# Fitting a minibinder to L-dopachrome isomerase

The target is L-dopachrome isomerase from Pleocyemata, a group of crustaceans, and the sequence used here may be one domain of the protein. The binding site combines a helix and tail near the target's C-terminus with neighbouring loops.

Target sequence: MPILQITTNVPKEKVTPDVLTTLSKMIAEMLGKSEAYCMVHVVPDQLMTFGGTTEPCAVALFCSLGKLGVEENKSYAAKLYPYLETTLGIPSGRMYMSFRDMKTSEIGYKGTTFHEILGR

The starting binder, a helical miniprotein of 72 residues: DPELRRAIRRAELLAEMLRPEGAPRAARTFSRQATALLRQGDRRRFKALADEIGSLILDGSRADQEAWARRQ

The two are predicted to dock like this:
Amino acid sequence: MPILQITTNVPKEKVTPDVLTTLSKMIAEMLGKSEAYCMVHVVPDQLMTFGGTTEPCAVALFCSLGKLGVEENKSYAAKLYPYLETTLGIPSGRMYMSFRDMKTSEIGYKGTTFHEILGR
Amino acid sequence: DPELRRAIRRAELLAEMLRPEGAPRAARTFSRQATALLRQGDRRRFKALADEIGSLILDGSRADQEAWARRQ
């Protein structure tokens, strides 16, 4: 159920396959969920600004069914931001990350919703 | 029977979700219990079992799922 989407003006050539697989393992471990349910989506080469300039920047969306909260999200950001700066060159001050605790009725899977699957 | 087919599908999806959480004993135990209840036509107890597993998947840890299996 976890989804991490990162939209960035960083060139596609900097987004290596190991960046995707490493992010997938990171979010599975930090959320305590199976990697089998994790999706990582990096959208490079986008026309974007941060603070009115076009240097490397990003916007990220981190969705989960639960496991999000004030303290949890601080911990997730503390791990994700340094990794993305080191690997993609996105300064920590040039990325916003939204954390979305989703309802089971808002995520579909295998032709239904997690509300039907999980019972709530 | 459309209701039975939906119940079987729900049971399969819940078991599949338990396996990747690293709780294969929980997946096997749940599948065995769910199959027995569905064969008996005990939809009330099946729903209660499936809702319990759904809560463990949504709110619980891997350790919680393993602990559930040990209590069965």

All structures and effects on binding are computed from a model's view of the interface, not measured. Each step makes one or more swaps in the template, meaning the best design so far. Target residues are always labelled as such, and all others belong to the binder.

## Helices 1 and 3 at the target's C-terminal end

Q: In the first step, L14 on helix 1 rests against target I117, while G54 on helix 3 only grazes target L118. What does L14→I + G54→I do?

A: The pair is predicted to weaken binding greatly, and the binder can no longer be placed reliably. A branched side chain may not fit where glycine sits, but either swap could be responsible.

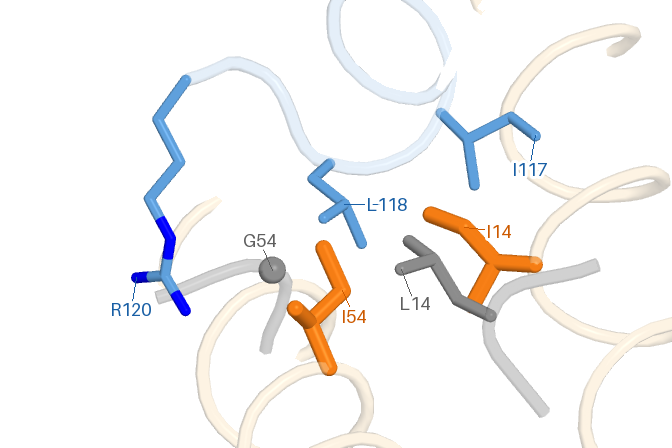
L14→I + G54→I near target I117, L118 and R120, with old side chains in gray, new ones in orange and target residues in blue. In every panel, a dashed line is a polar contact in that particular model; the text counts only contacts that most of the models share.

Q: L58 on helix 3 nestles among target L65, T104, L118 and R120. How does L58→Q fare?

A: It is expected to reduce affinity. Glutamine still touches target L65 and L118, hydrogen-bonds to target R120 and makes a backbone hydrogen bond with target K33. However, M17 and I57 both lose contact with target L118. A polar amide probably suits this greasy patch less well than leucine.

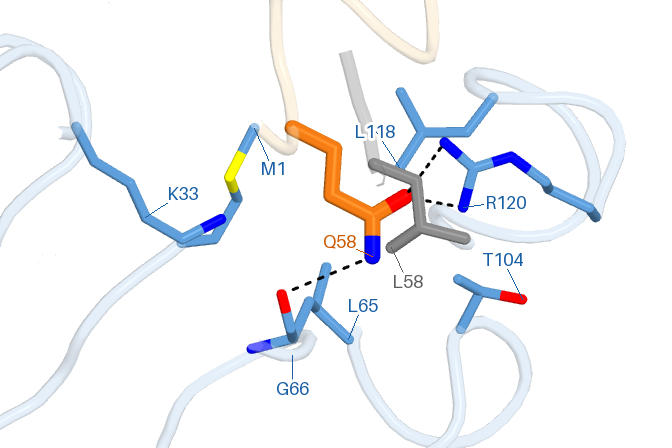
L58→Q among target K33, L65, T104, L118 and R120.

Q: On helix 1, R10 hydrogen-bonds to the backbone of target E116, I117 and L118, and M17 lies against target M1, Y37, F114 and L118. What follows from R10→H + M17→L?

A: The modelled interaction gets much weaker. Histidine touches target L118 but bonds only to the backbone of target I117, while leucine meets target Y37, Y109, F114 and I117. The salt bridge from D59 to target R120 also disappears. Histidine's shorter reach is a plausible cause, though this step does not separate the swaps.

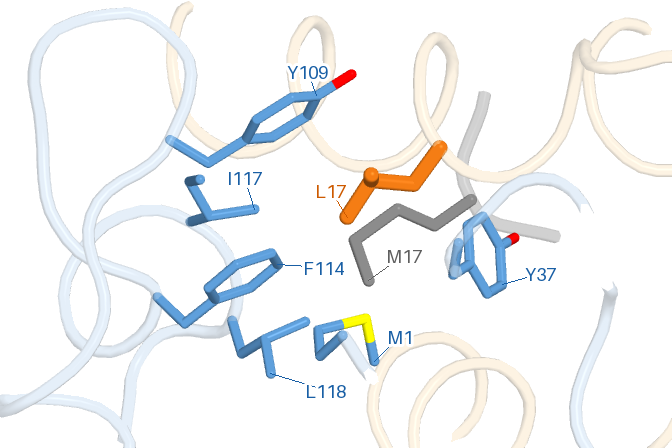
M17→L beside target M1, Y37, Y109, F114, I117 and L118.

Q: Suppose only R10 changes, the residue that bonds to the backbone at the end of the target's helix. What is the effect of R10→Y?

A: This swap is expected to hurt badly, and no dependable binding arrangement emerges. The end of a helix exposes carbonyl oxygens, which arginine's positive tip can bridge. Tyrosine's lone hydroxyl probably cannot take over that job.

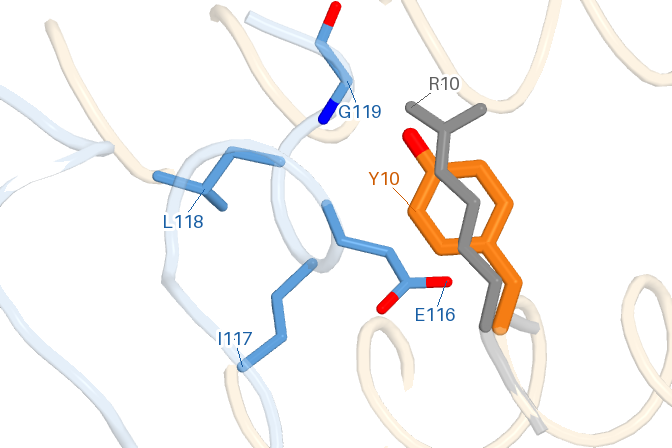
R10→Y next to target E116, I117, L118 and G119.

## The interface rim and the end of the target's helix

Q: G54 brushes target L118, and R62 on helix 4 makes faint contact with target K33 and S34. What happens with G54→F + R62→K?

A: The variant is predicted to bind far more weakly, with no convincing placement on the target. Lysine preserves the positive charge, so crowding by the phenyl ring seems the likelier cause, although it is not tested alone.

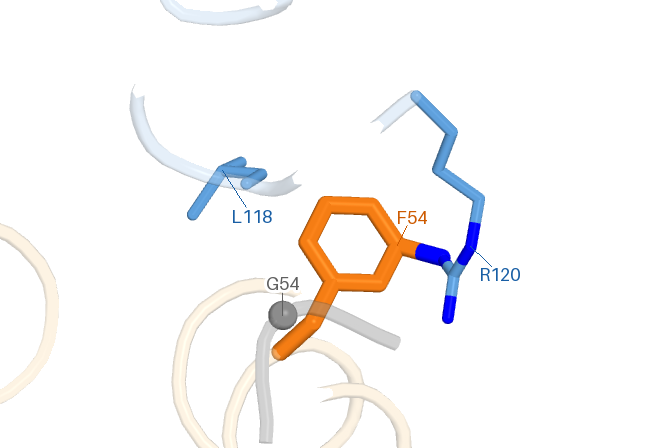
G54→F near target L118 and R120.

Q: D51 on helix 3 skims target L118 and G119, much as R62 skims target K33 and S34. How does D51→V + R62→V compare with the template?

A: Binding is predicted to weaken. V51 hardly reaches target L118, and V62 has no lasting partner. M17 also loses its backbone hydrogen bond with target Y37, and L58 leaves target T104. Valine is a poor helix former, so either swap might unsettle the binder's helices.

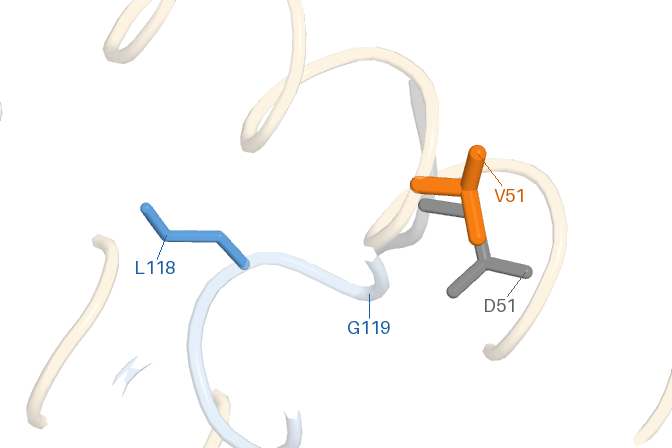
D51→V near target L118 and G119.

Q: L18 on helix 1 is just within reach of target Y37. What comes of L18→F?

A: The swap is expected to hurt. Phenylalanine makes no consistent contact with the target, and the other contacts persist, so they offer little explanation. The ring may disturb the binder's own packing.

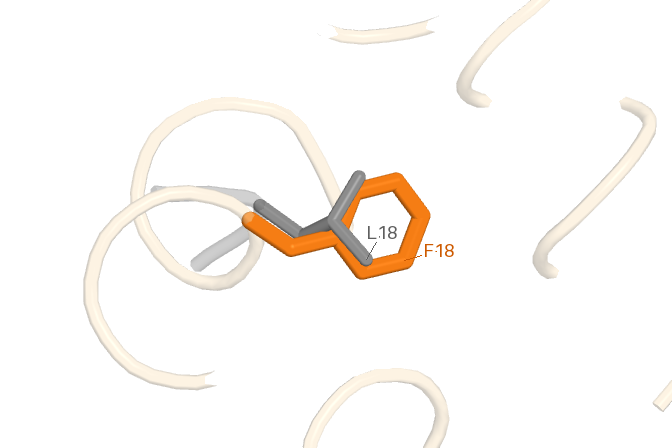
L18→F, with no target residue near enough to be drawn.

Q: R10 bonds to the backbone of target E116, I117 and L118. What does R10→F do there?

A: It is expected to reduce affinity sharply, leaving the binder's position uncertain. Phenylalanine's side chain cannot donate hydrogen bonds. Together with the tyrosine and histidine variants, this suggests that the site needs arginine's length, charge and bonding pattern.

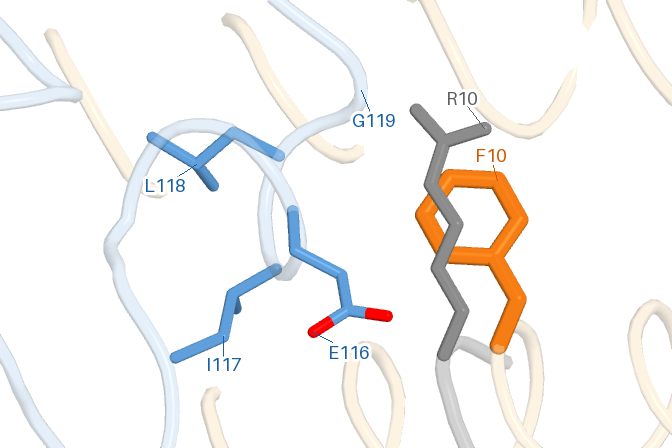
R10→F beside target E116, I117, L118 and G119.

Q: G54 has only a glancing contact with target L118. How does G54→D turn out?

A: The modelled interaction becomes far weaker, and there is no trustworthy complex to inspect. Since the variants with isoleucine or phenylalanine here also fare badly, lack of room is the simplest inference. Burying a charge beside the target's leucine may add to the cost.

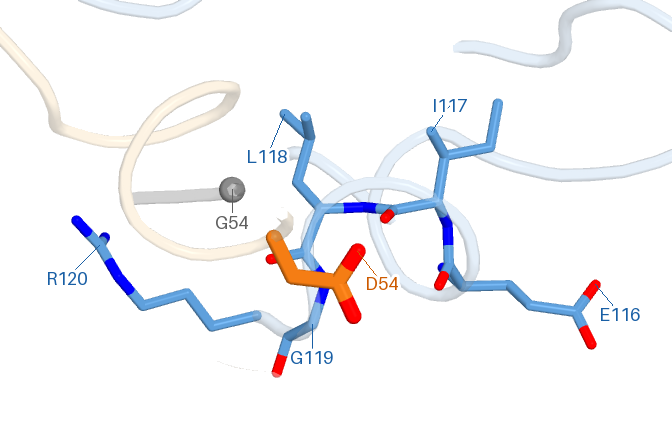
G54→D laid onto the template's pose, near target E116 through R120.

## Along helix 1 and across to helix 3

Q: P20 on helix 1 sits against target A36 and Y37 and makes a backbone hydrogen bond with target S34. R43 on helix 3 has no regular partner on the target. What does P20→N + R43→H do?

A: The pair is predicted to strengthen binding and becomes the new template. N20 keeps proline's contacts, and H43 stays off the interface. E16 loses a backbone hydrogen bond with target Y37, and E21 eases away from target S34, so the contacts do not explain the gain. Removing a rigid proline might relax the helix, but neither swap can be credited alone.

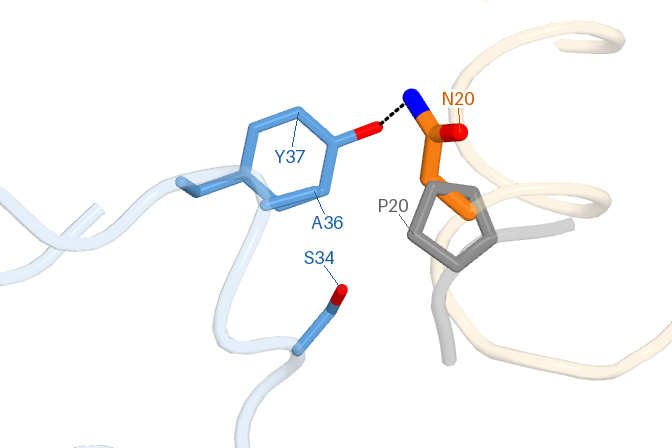
P20→N beside target S34, A36 and Y37.

Q: L13 on helix 1 leans on target K110 and I117. What is the result of L13→I?

A: Predicted binding is essentially unchanged, and the template keeps leucine. Isoleucine touches the same residues, which suggests that either hydrophobic shape can cover this spot.

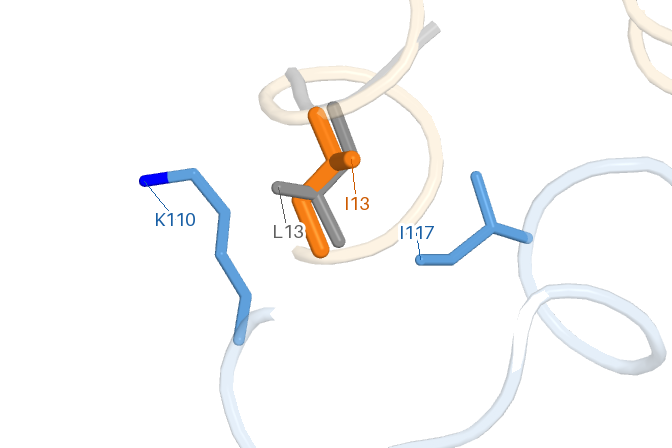
L13→I next to target K110 and I117.

Q: N20 meets target S34, A36 and Y37, while L58 now lies against target T104, L118 and R120. How does N20→I + L58→E fare?

A: This variant is predicted to bind much more weakly. I20 retains only target Y37. E58 forms a salt bridge with target R120 and reaches target M1 and K33, but gives up target T104 and L118, while S55 loses its bond to target R120. As with glutamine, a polar group at position 58 probably replaces useful hydrophobic contact, though I20 may share the blame.

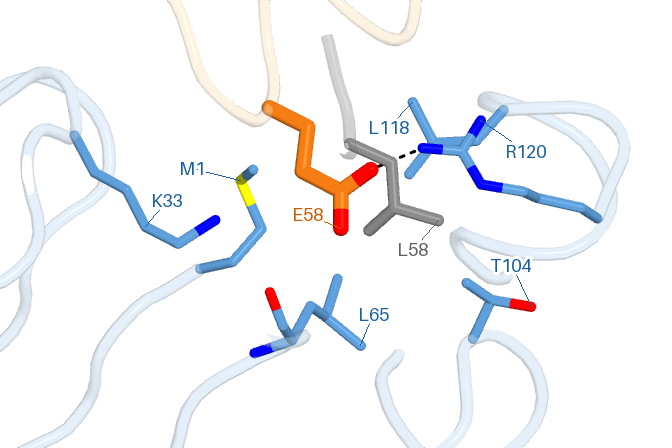
L58→E among target M1, K33, L65, T104, L118 and R120.

Q: N20 has a backbone hydrogen bond with target S34 and touches target A36 and Y37. What happens with N20→E?

A: The modelled interaction gets weaker. Glutamate hydrogen-bonds to target Y37 and Y109 and forms a salt bridge with target K110, but leaves target S34 and A36. The new bonds may not repay the cost of stripping water from a charged group.

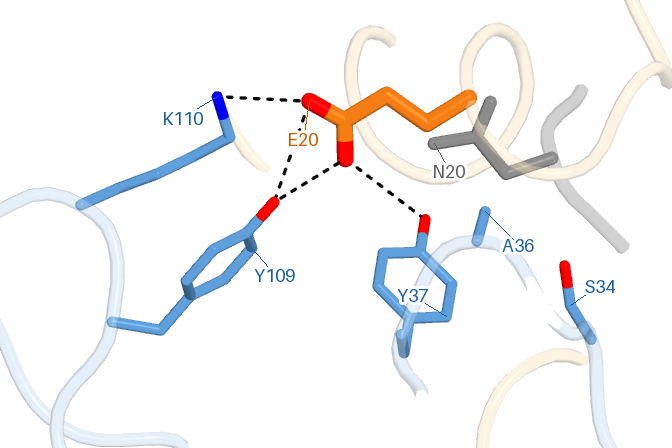
N20→E with target S34, A36, Y37, Y109 and K110.

Q: N20 rests on the target loop carrying S34 and Y37, and its neighbour E21 only brushes those residues. What does N20→D + E21→M do?

A: Together the swaps are expected to reduce affinity. D20 touches and hydrogen-bonds to target Y37, and M21 settles against target S34. The glutamate result suggests that negative charge is unwelcome at position 20, but this step alone cannot assign the loss.

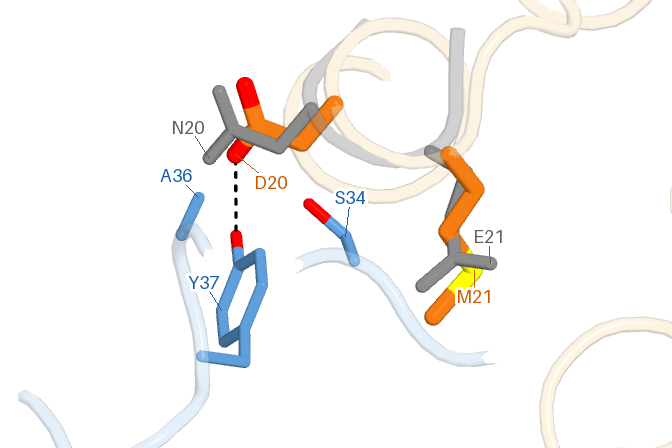
N20→D + E21→M near target S34, A36 and Y37.

## Around target R120 and Y37

Q: S55 on helix 3 hydrogen-bonds to target R120. What is the effect of S55→G?

A: The modelled interaction stays about the same, so serine remains in the template. Glycine makes only faint contact with target L118 and R120. The hydrogen bond apparently contributes little, perhaps because water can replace it.

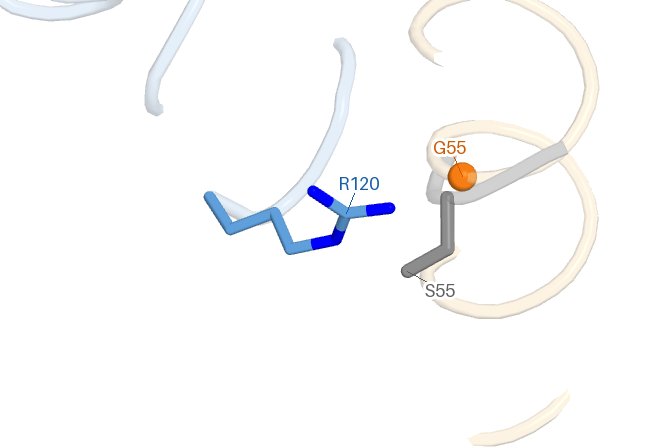
S55→G beside target R120.

Q: In the template, M17 stretches across target Y37, F114 and L118. How does M17→V compare?

A: It is predicted to weaken binding. Valine scarcely reaches target Y37, F114 and I117, although E16 gains a hydrogen bond to target Y109. A short, branched side chain probably cannot fill the space that flexible methionine occupies against the aromatic rings.

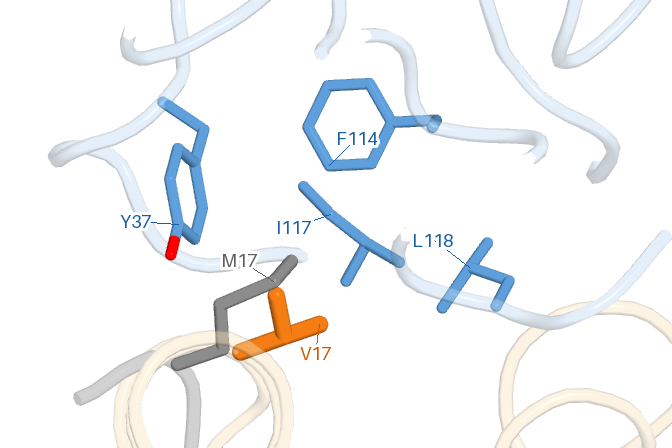
M17→V among target Y37, F114, I117 and L118.

Q: D59 on helix 3 forms a salt bridge with target R120. What follows from D59→K?

A: Reversing the charge is expected to hurt. The salt bridge is gone, lysine merely grazes target K67, and S55 loses its hydrogen bond to target R120. That arginine probably prefers an acidic neighbour to another positive charge.

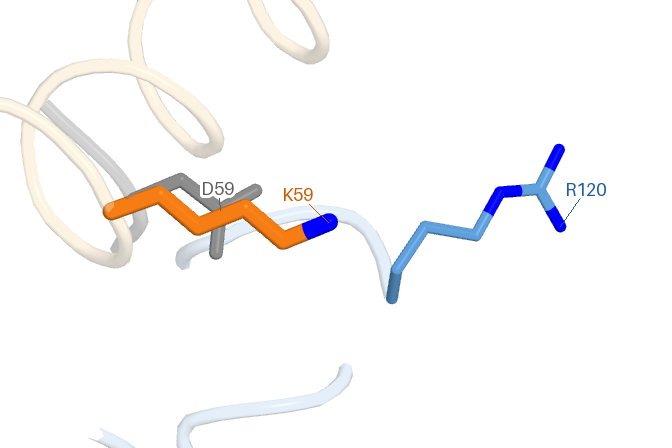
D59→K near target R120.

Q: E21 on helix 1 lightly touches target S34 and Y37. What does E21→M do with N20 left in place?

A: It is expected to enhance affinity and joins the template. Methionine lies against both target S34 and Y37, probably offering the tyrosine ring a better nonpolar partner than glutamate. The gain comes even though M17 loses target L118 and N20 loses target S34 and A36. It also points to D20 as the liability in the earlier pairing.

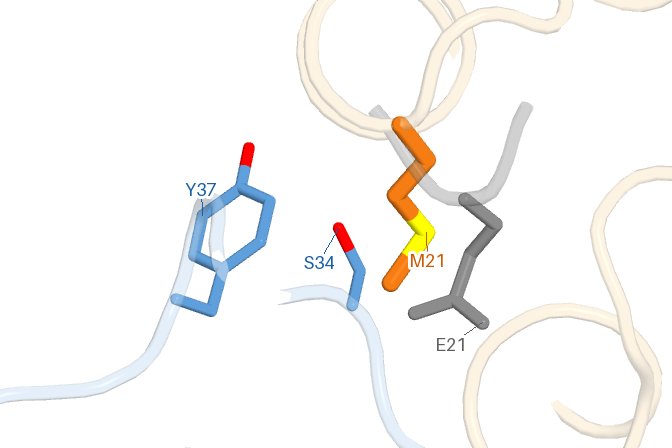
E21→M beside target S34 and Y37.

## The whole interface

The best design carries P20→N + E21→M + R43→H. It is predicted to bind far more tightly than the starting design, and its interface is modelled with confidence.

Its sequence: DPELRRAIRRAELLAEMLRNMGAPRAARTFSRQATALLRQGDHRRFKALADEIGSLILDGSRADQEAWARRQ

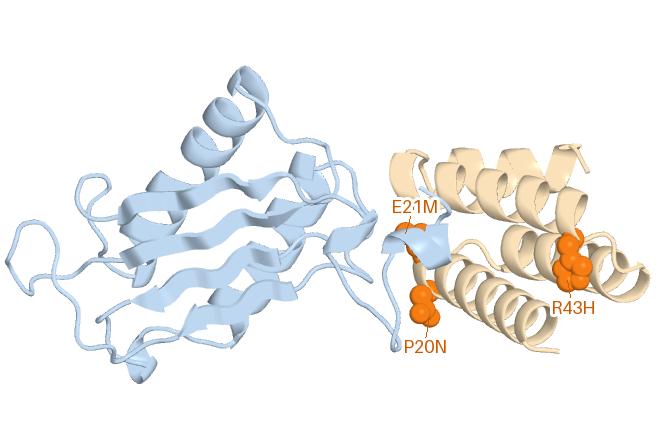
The final complex, with the target in pale blue, the binder in pale orange and side chains that differ from the start as orange spheres.

On helix 1, the predictions favor arginine at position 10 to bond with the backbone of target E116 through L118. Hydrophobic residues at 13 and 14 cover target I117, with leucine or isoleucine acceptable at 13. Around target Y37, the favored arrangement is methionine at 17 and 21 with neutral asparagine at 20, although that asparagine's benefit is seen only alongside H43.

On helix 3, they favor glycine at 54, leucine at 58 against target L65 and L118, and aspartate at 59 opposite target R120. The serine at 55 appears dispensable.

The predictions argue against aromatic rings at 10 or 18, added bulk at 54, a short branched residue at 17, negative charge at 20, polar groups at 58 and positive charge at 59. Extra hydrogen bonds or salt bridges are no guarantee of tighter predicted binding here, especially when they displace hydrophobic contact.